Engineer: The target is a phasin domain-containing protein from Priestia: MARQQGLEHLTHEVSDAAHKVGDALHHVSDTVGEAIEREFLKAKYLAQALVLESYANTVRRAVNHFNEGAQENVNACGIHASSWLGHQKDVYIEHQAQLTTKSQKANETGSTLIQKLETLAADLRSKAKNIA

The starting design is a 77-residue minibinder: NVEDELKEVLELLEEIIKLMKKNIKISDKFIEADDDDDDDDDDDDEEIDELEAILKQKDNKEIADEIEEVKKEIAKQ

Predicted complex (target, then binder):
Amino acid sequence: MARQQGLEHLTHEVSDAAHKVGDALHHVSDTVGEAIEREFLKAKYLAQALVLESYANTVRRAVNHFNEGAQENVNACGIHASSWLGHQKDVYIEHQAQLTTKSQKANETGSTLIQKLETLAADLRSKAKNIA
Amino acid sequence: NVEDELKEVLELLEEIIKLMKKNIKISDKFIEADDDDDDDDDDDDEEIDELEAILKQKDNKEIADEIEEVKKEIAKQ
């Protein structure tokens, strides 16, 4: 009699413990799933930020490289222009003026574009940091 | 706005390289009278080809599409 009740009580306690373990494992699984989704979203925002920063750096390098090339082209004129005649000299000087103007405009517009891209990337990094 | 500014920058860089090519041709007419080895000409052409490669490294449409996707993602709360 006492051993029979003891065995039934132990069986019931094991069944209750198994249910509690199952409930705890289910809750932990849901919590881990939510944490994984948040980490994926953070990684996505950071990856997008890196892409935008890379584009901004590419724009910076291209504008700088073209401005350096344009400057070297303008400077080379000074070495040889004294021997040039008439119409070709006028055309070359006009091209130098256009190079100077377009280089300045490219710097201005390029700086604005770079700033906008870097601001978007900073917003993405802020979104990633704020994910709870 | 970002797409418009990207188009403007790329157009300006294209115009710059066209002007540089025209000036090199004009300058070559005067330099050819005192001919050096071809190596100097190769350096100038290589610089311009490198600049053209930078312009074509990515499709302007591809860049604009990626920026638009980022804008949509930022707008989500």

What does the site look like?

Analyst: It is a long, mostly helical surface. The target offers nonpolar side chains such as Phe66, Leu99, Leu113 and Leu124, along with several lysines. The binder's first helix supplies most of the contact, its second lies by target His65 and Phe66, and its third reaches target Tyr55, Lys44 and Lys127. All structures and binding changes here are computational predictions, not observations.

Engineer: With the starting design as the reference, what do the binder swaps Ile16Val, Glu73Asp and Ile74Leu do?

Analyst: Predicted affinity falls. In the reference, binder Ile16 sits against target Phe66, Leu99 and Lys102, binder Glu73 forms a salt bridge with target Lys44, and binder Ile74 meets target Leu120, Leu124 and Lys127. The mutant cannot be placed reliably, and no one swap can be blamed.

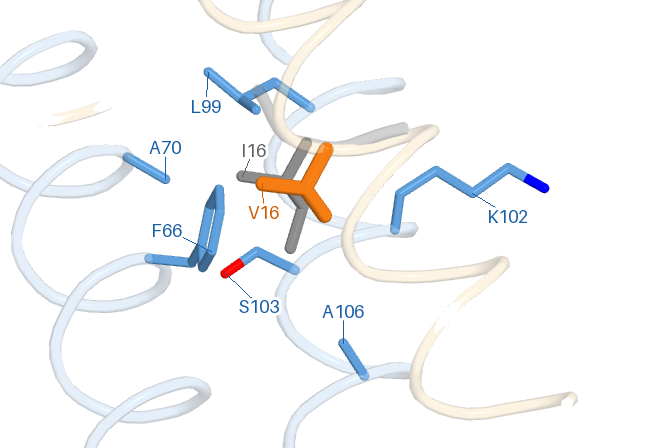
Ile16Val, with the old side chain in gray, the new in orange, and target residues including Phe66, Leu99 and Lys102 in blue. Throughout, dashed lines are the polar contacts of just the one model drawn; some don't hold up in repeat predictions, and the text doesn't count them.

Engineer: What about Gln77Asn, at the binder's C-terminus?

Analyst: Predicted binding is essentially unchanged. Either amide only grazes target Lys127, so its length seems to matter little. The swap is not kept.

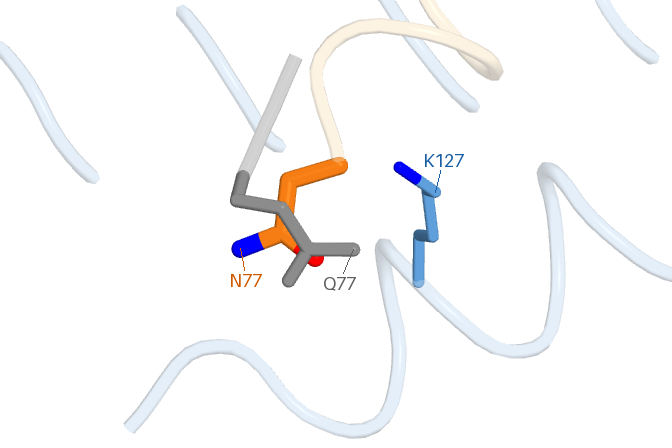
Gln77Asn beside target Lys127.

Engineer: And Leu13Phe, Leu51Val and Lys76Arg together?

Analyst: This mutant is a poorer predicted binder. Both original leucines touch target Phe66, while binder Lys76 has no lasting partner. Enlarging one leucine and shrinking the other may spoil the fit around that ring, but the new arrangement is too uncertain to tell.

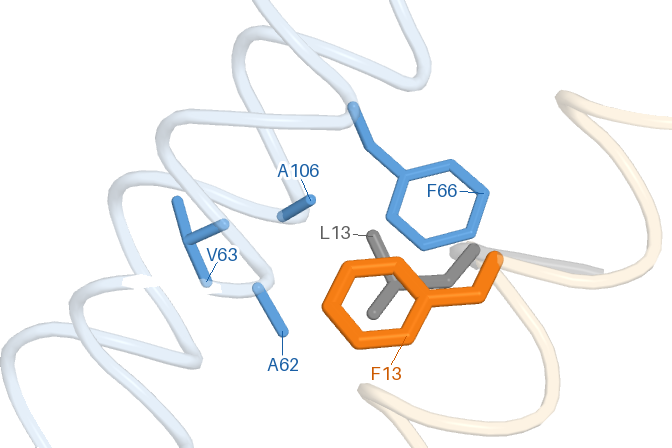
Leu13Phe with target Ala62, Val63, Phe66 and Ala106.

Engineer: What does Ile16Val do alone?

Analyst: It is expected to reduce affinity. Valine is one carbon smaller and probably fills the space between target Phe66, Leu99 and Lys102 less well, though there is no dependable structure to confirm it. This swap could account for the first mutant's loss.

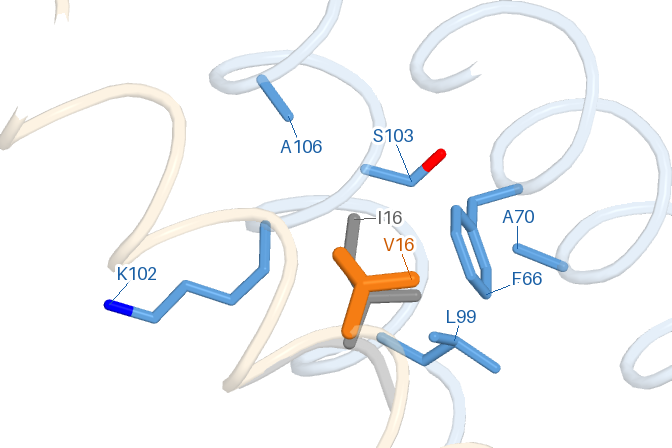
Ile16Val among target Phe66, Leu99, Lys102 and Ala106.

Engineer: How does Glu66Gln, in the third helix, fare?

Analyst: The predicted effect is neutral. Both side chains just brush target Val51, which suggests the charge does little in this design. The reference stays.

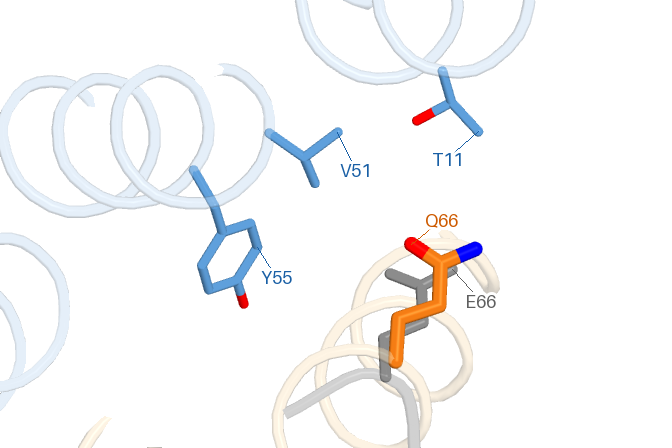
Glu66Gln with target Thr11, Val51 and Tyr55.

Engineer: And Glu15Asn, in the first helix?

Analyst: Predicted binding is reduced. Binder Glu15 lies along target Lys102 and pairs with its charge. The mutant's placement is unclear, but a short, neutral asparagine cannot form that salt bridge, which is the likely cost.

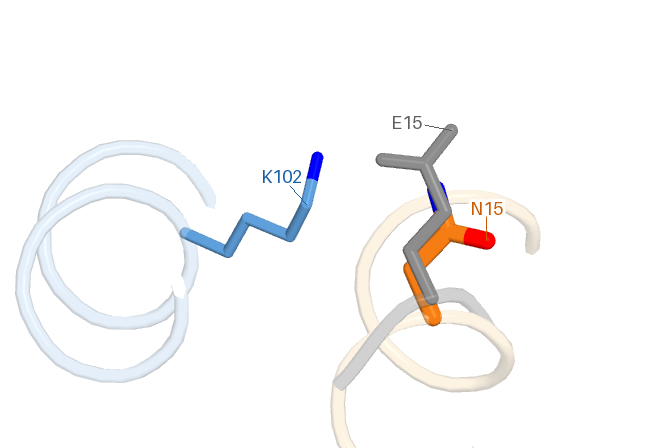
Glu15Asn beside target Lys102.

Engineer: What happens with Leu12Met, Ile24Leu and Glu73Arg?

Analyst: Predicted affinity falls sharply. In the reference, binder Leu12 rests on target Lys102, Lys105 and Ala106, and binder Ile24 hardly reaches target Asn73. Glu73Arg turns the partner of target Lys44 positive, so repulsion is plausible. With three swaps and no trustworthy geometry, that remains a guess.

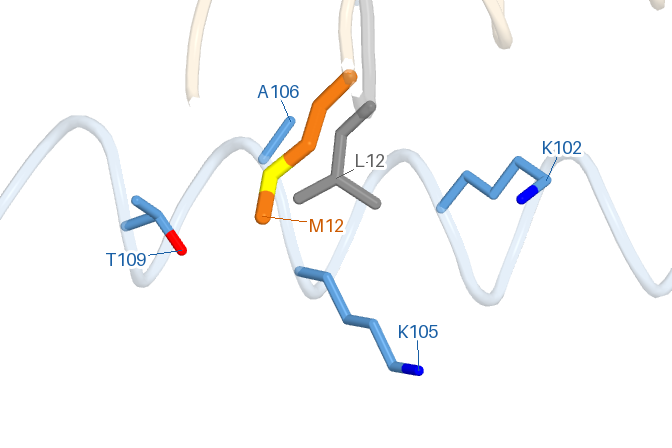
Leu12Met with target Lys102, Lys105, Ala106 and Thr109.

Engineer: And Glu8Gln, Glu73Val and Ile74Leu?

Analyst: Predicted affinity holds about level. Binder Gln8 still touches target Thr109 but loses the hydrogen bond. Binder Val73 trades the salt bridge for contact with target Tyr45 and Lys127. Binder Leu74 keeps target Leu124 and meets Asp123, leaving Leu120 and Lys127. The new packing may offset the lost bonds, and none of the swaps is kept.

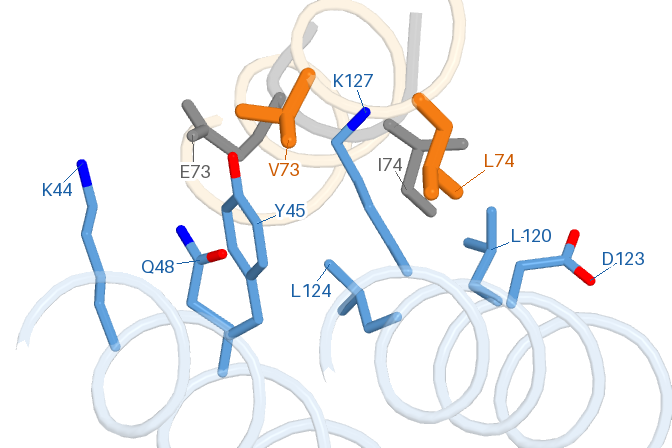
Ile74Leu and Glu73Val with target residues including Lys44, Tyr45, Leu124 and Lys127.

Engineer: What about Val9Phe, Asn23Arg and Ile63Met?

Analyst: This mutant is a better predicted binder and becomes the reference. Where binder Val9 touches only target Thr109, phenylalanine also reaches Val59, Ala62, Val63 and Gly110, apparently filling a largely nonpolar hollow. Binder Arg23 keeps the hydrogen bond to target Asn73, exchanges one with His95 for one with the Tyr92 backbone, and extends to Gln96. Binder Met63 lies on target Tyr55, as isoleucine does. This mutant alone cannot apportion the credit.

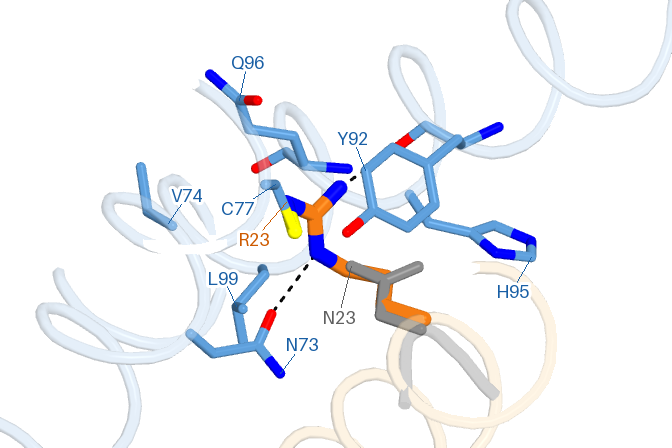
Asn23Arg with target residues including Asn73, Tyr92, His95 and Gln96.

Engineer: From there, what do Leu13Phe, Asp44Asn and Glu66Gly do?

Analyst: The predicted effect is negative. Binder residue 13 shifts from target Phe66 to Ala62. Glycine loses the hydrogen bond and packing that binder Glu66 has with target Tyr55 in this reference, and may also loosen the helix. Binder Asn44 gains hydrogen bonds to target Asn73 and the Gly69 backbone, where aspartate has no steady partner, but they evidently do not compensate.

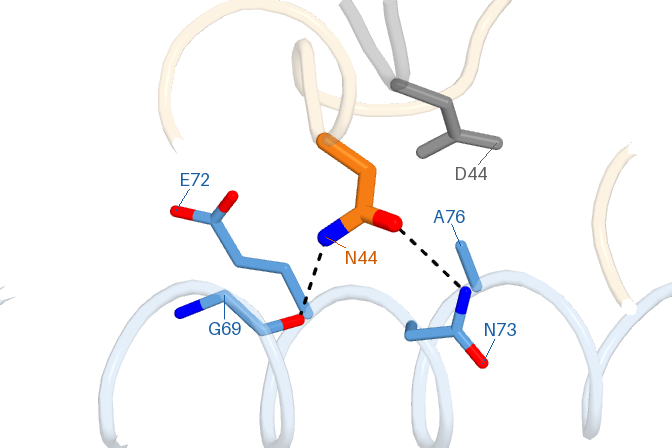
Asp44Asn with target Gly69, Glu72, Asn73 and Ala76.

Engineer: What does the reversal Arg23Asn show?

Analyst: Predicted affinity falls, so arginine stays. Asparagine hydrogen-bonds to target Asn73 and His95 but misses Gln96 and the Tyr92 backbone. This isolates a contribution from binder Arg23, probably through its longer reach.

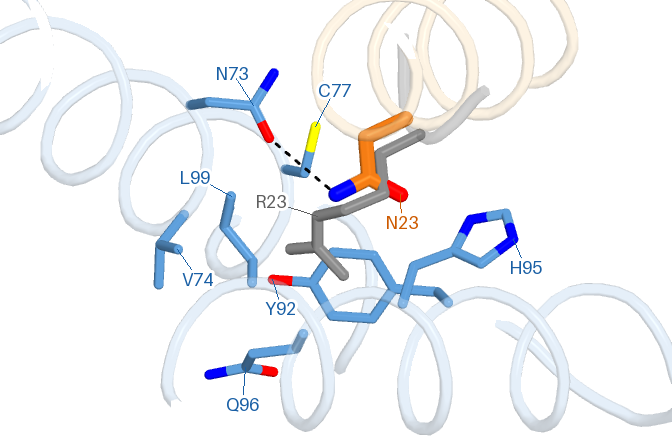
Arg23Asn with target residues including Asn73, Tyr92, His95 and Gln96.

Engineer: And Glu73Asp by itself?

Analyst: Predicted binding is improved, making this the reference. Aspartate retains the salt bridge with target Lys44 and adds a hydrogen bond to target Gln48, so the shorter acid seems well placed for both. The same swap is in the first mutant, a reminder that a group's loss need not apply to each member.

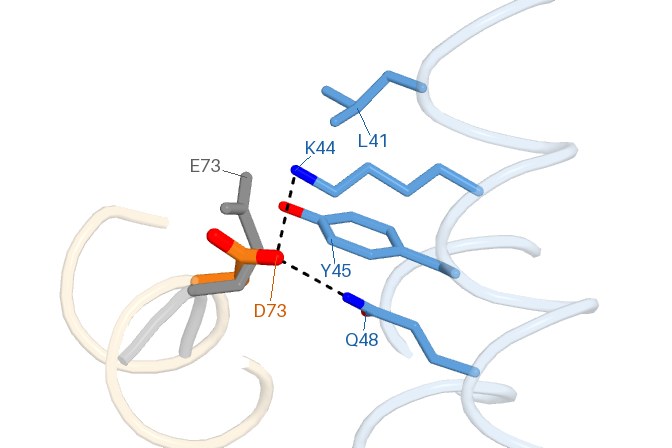
Glu73Asp with target Leu41, Lys44, Tyr45 and Gln48.

Engineer: How about Glu47Asn, in the second helix?

Analyst: There is little change in predicted affinity. Both residues hydrogen-bond to target His65 and touch Glu68 and Gly69. Asparagine also replaces a like-charge approach to target Glu72 with a hydrogen bond. The contacts don't explain why that brings no gain, and the swap is dropped.

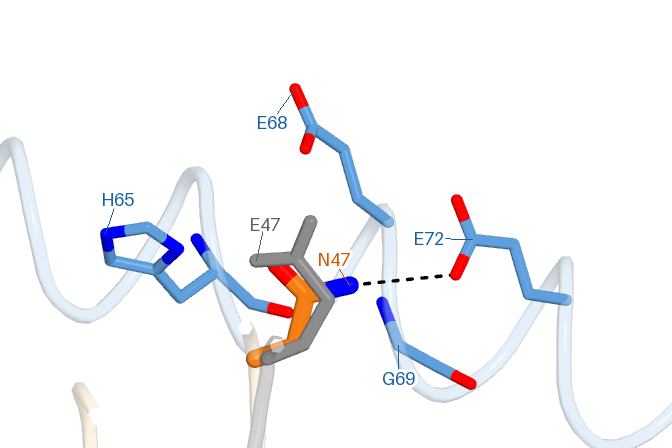
Glu47Asn with target His65, Glu68, Gly69 and Glu72.

Engineer: And Asp40Glu, in a loop?

Analyst: Predicted binding stays about the same, and the reference stands. The charge is preserved, and neither residue holds a contact with the target.

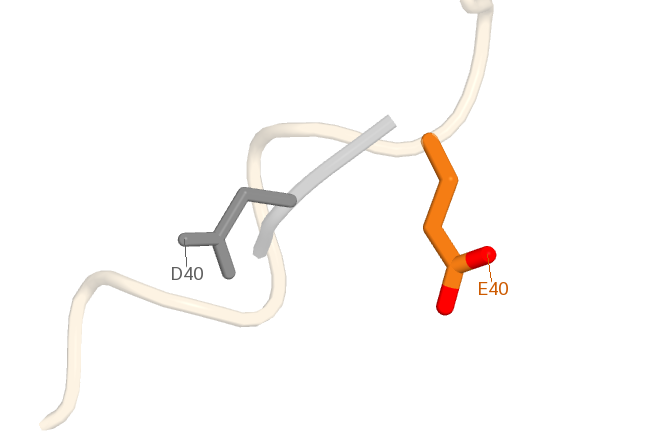
Asp40Glu, with the old binder laid onto the new pose and no target residue near enough to draw.

Engineer: What does Asp59Ala, in the third helix, do?

Analyst: It is expected to reduce affinity greatly. The aspartate has no stable target partner and alanine only skims target Thr58, so local contacts don't explain it. Elsewhere, binder Phe9, Met20 and Ile31 lose touch with target Phe66, Gly69 and His80, respectively. Perhaps the aspartate supports the binder's own shape.

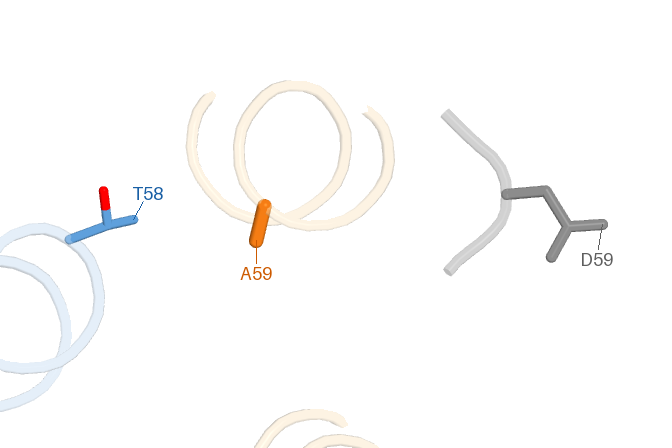
Asp59Ala near target Thr58, with the old binder laid onto the new pose.

Engineer: And Met20Lys, in the first helix?

Analyst: Predicted affinity rises, and the swap is kept. Methionine touches target Gly69, Asn73 and Leu99, with a backbone hydrogen bond to Asn73, whereas lysine retains only Leu99. That doesn't explain a gain. The helix may settle differently: binder Glu8 gains a salt bridge with target Lys105 and binder Leu6 meets target Tyr55, although some packing against target Leu99 and Lys102 is lost.

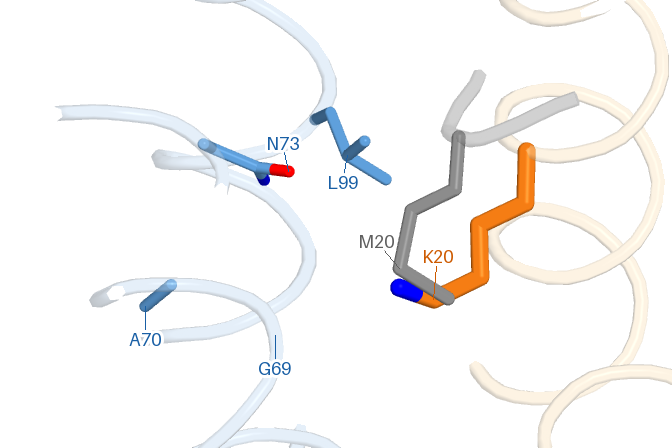
Met20Lys with target Gly69, Ala70, Asn73 and Leu99.

Engineer: Which design is best overall?

Analyst: The one carrying Val9Phe, Met20Lys, Asn23Arg, Ile63Met and Glu73Asp. It is a far better predicted binder than the start, with a confidently modelled interface: NVEDELKEFLELLEEIIKLKKKRIKISDKFIEADDDDDDDDDDDDEEIDELEAILKQKDNKEMADEIEEVKKDIAKQ

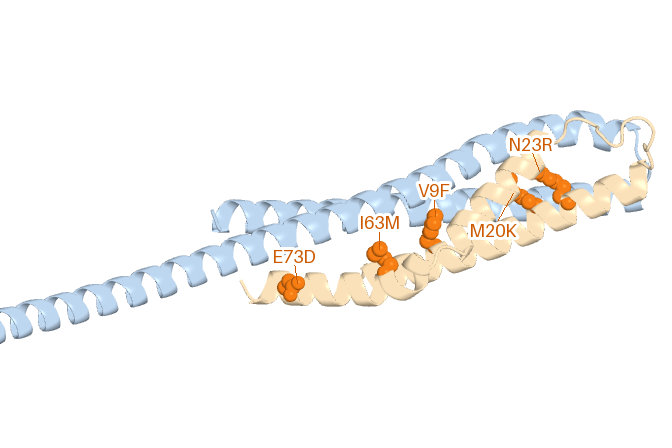
The whole final complex, with the target pale blue, the binder pale orange and the side chains that differ from the start as orange spheres.

Engineer: So what does this target want from a binder?

Analyst: The predictions favor a well-filled nonpolar face around target Phe66. That means isoleucine at binder position 16 and, on evidence from grouped swaps only, phenylalanine at 9 and leucines at 13 and 51. Binder Val70 and Ile74 extend the nonpolar contact to target Leu124.

Around that face, they favor polar side chains of suitable reach: binder Glu15 for target Lys102, binder Arg23 for target Asn73 and His95, and binder Asp73 for target Lys44 and Gln48. Binder Lys20 and Asp59 are also preferred, for less clear reasons.

In the binder, they argue against valine at 16, asparagine at 15 or 23, and especially alanine at 59. Phenylalanine at 13, glycine at 66 and arginine at 73 are suspect too, though each appears only alongside other swaps.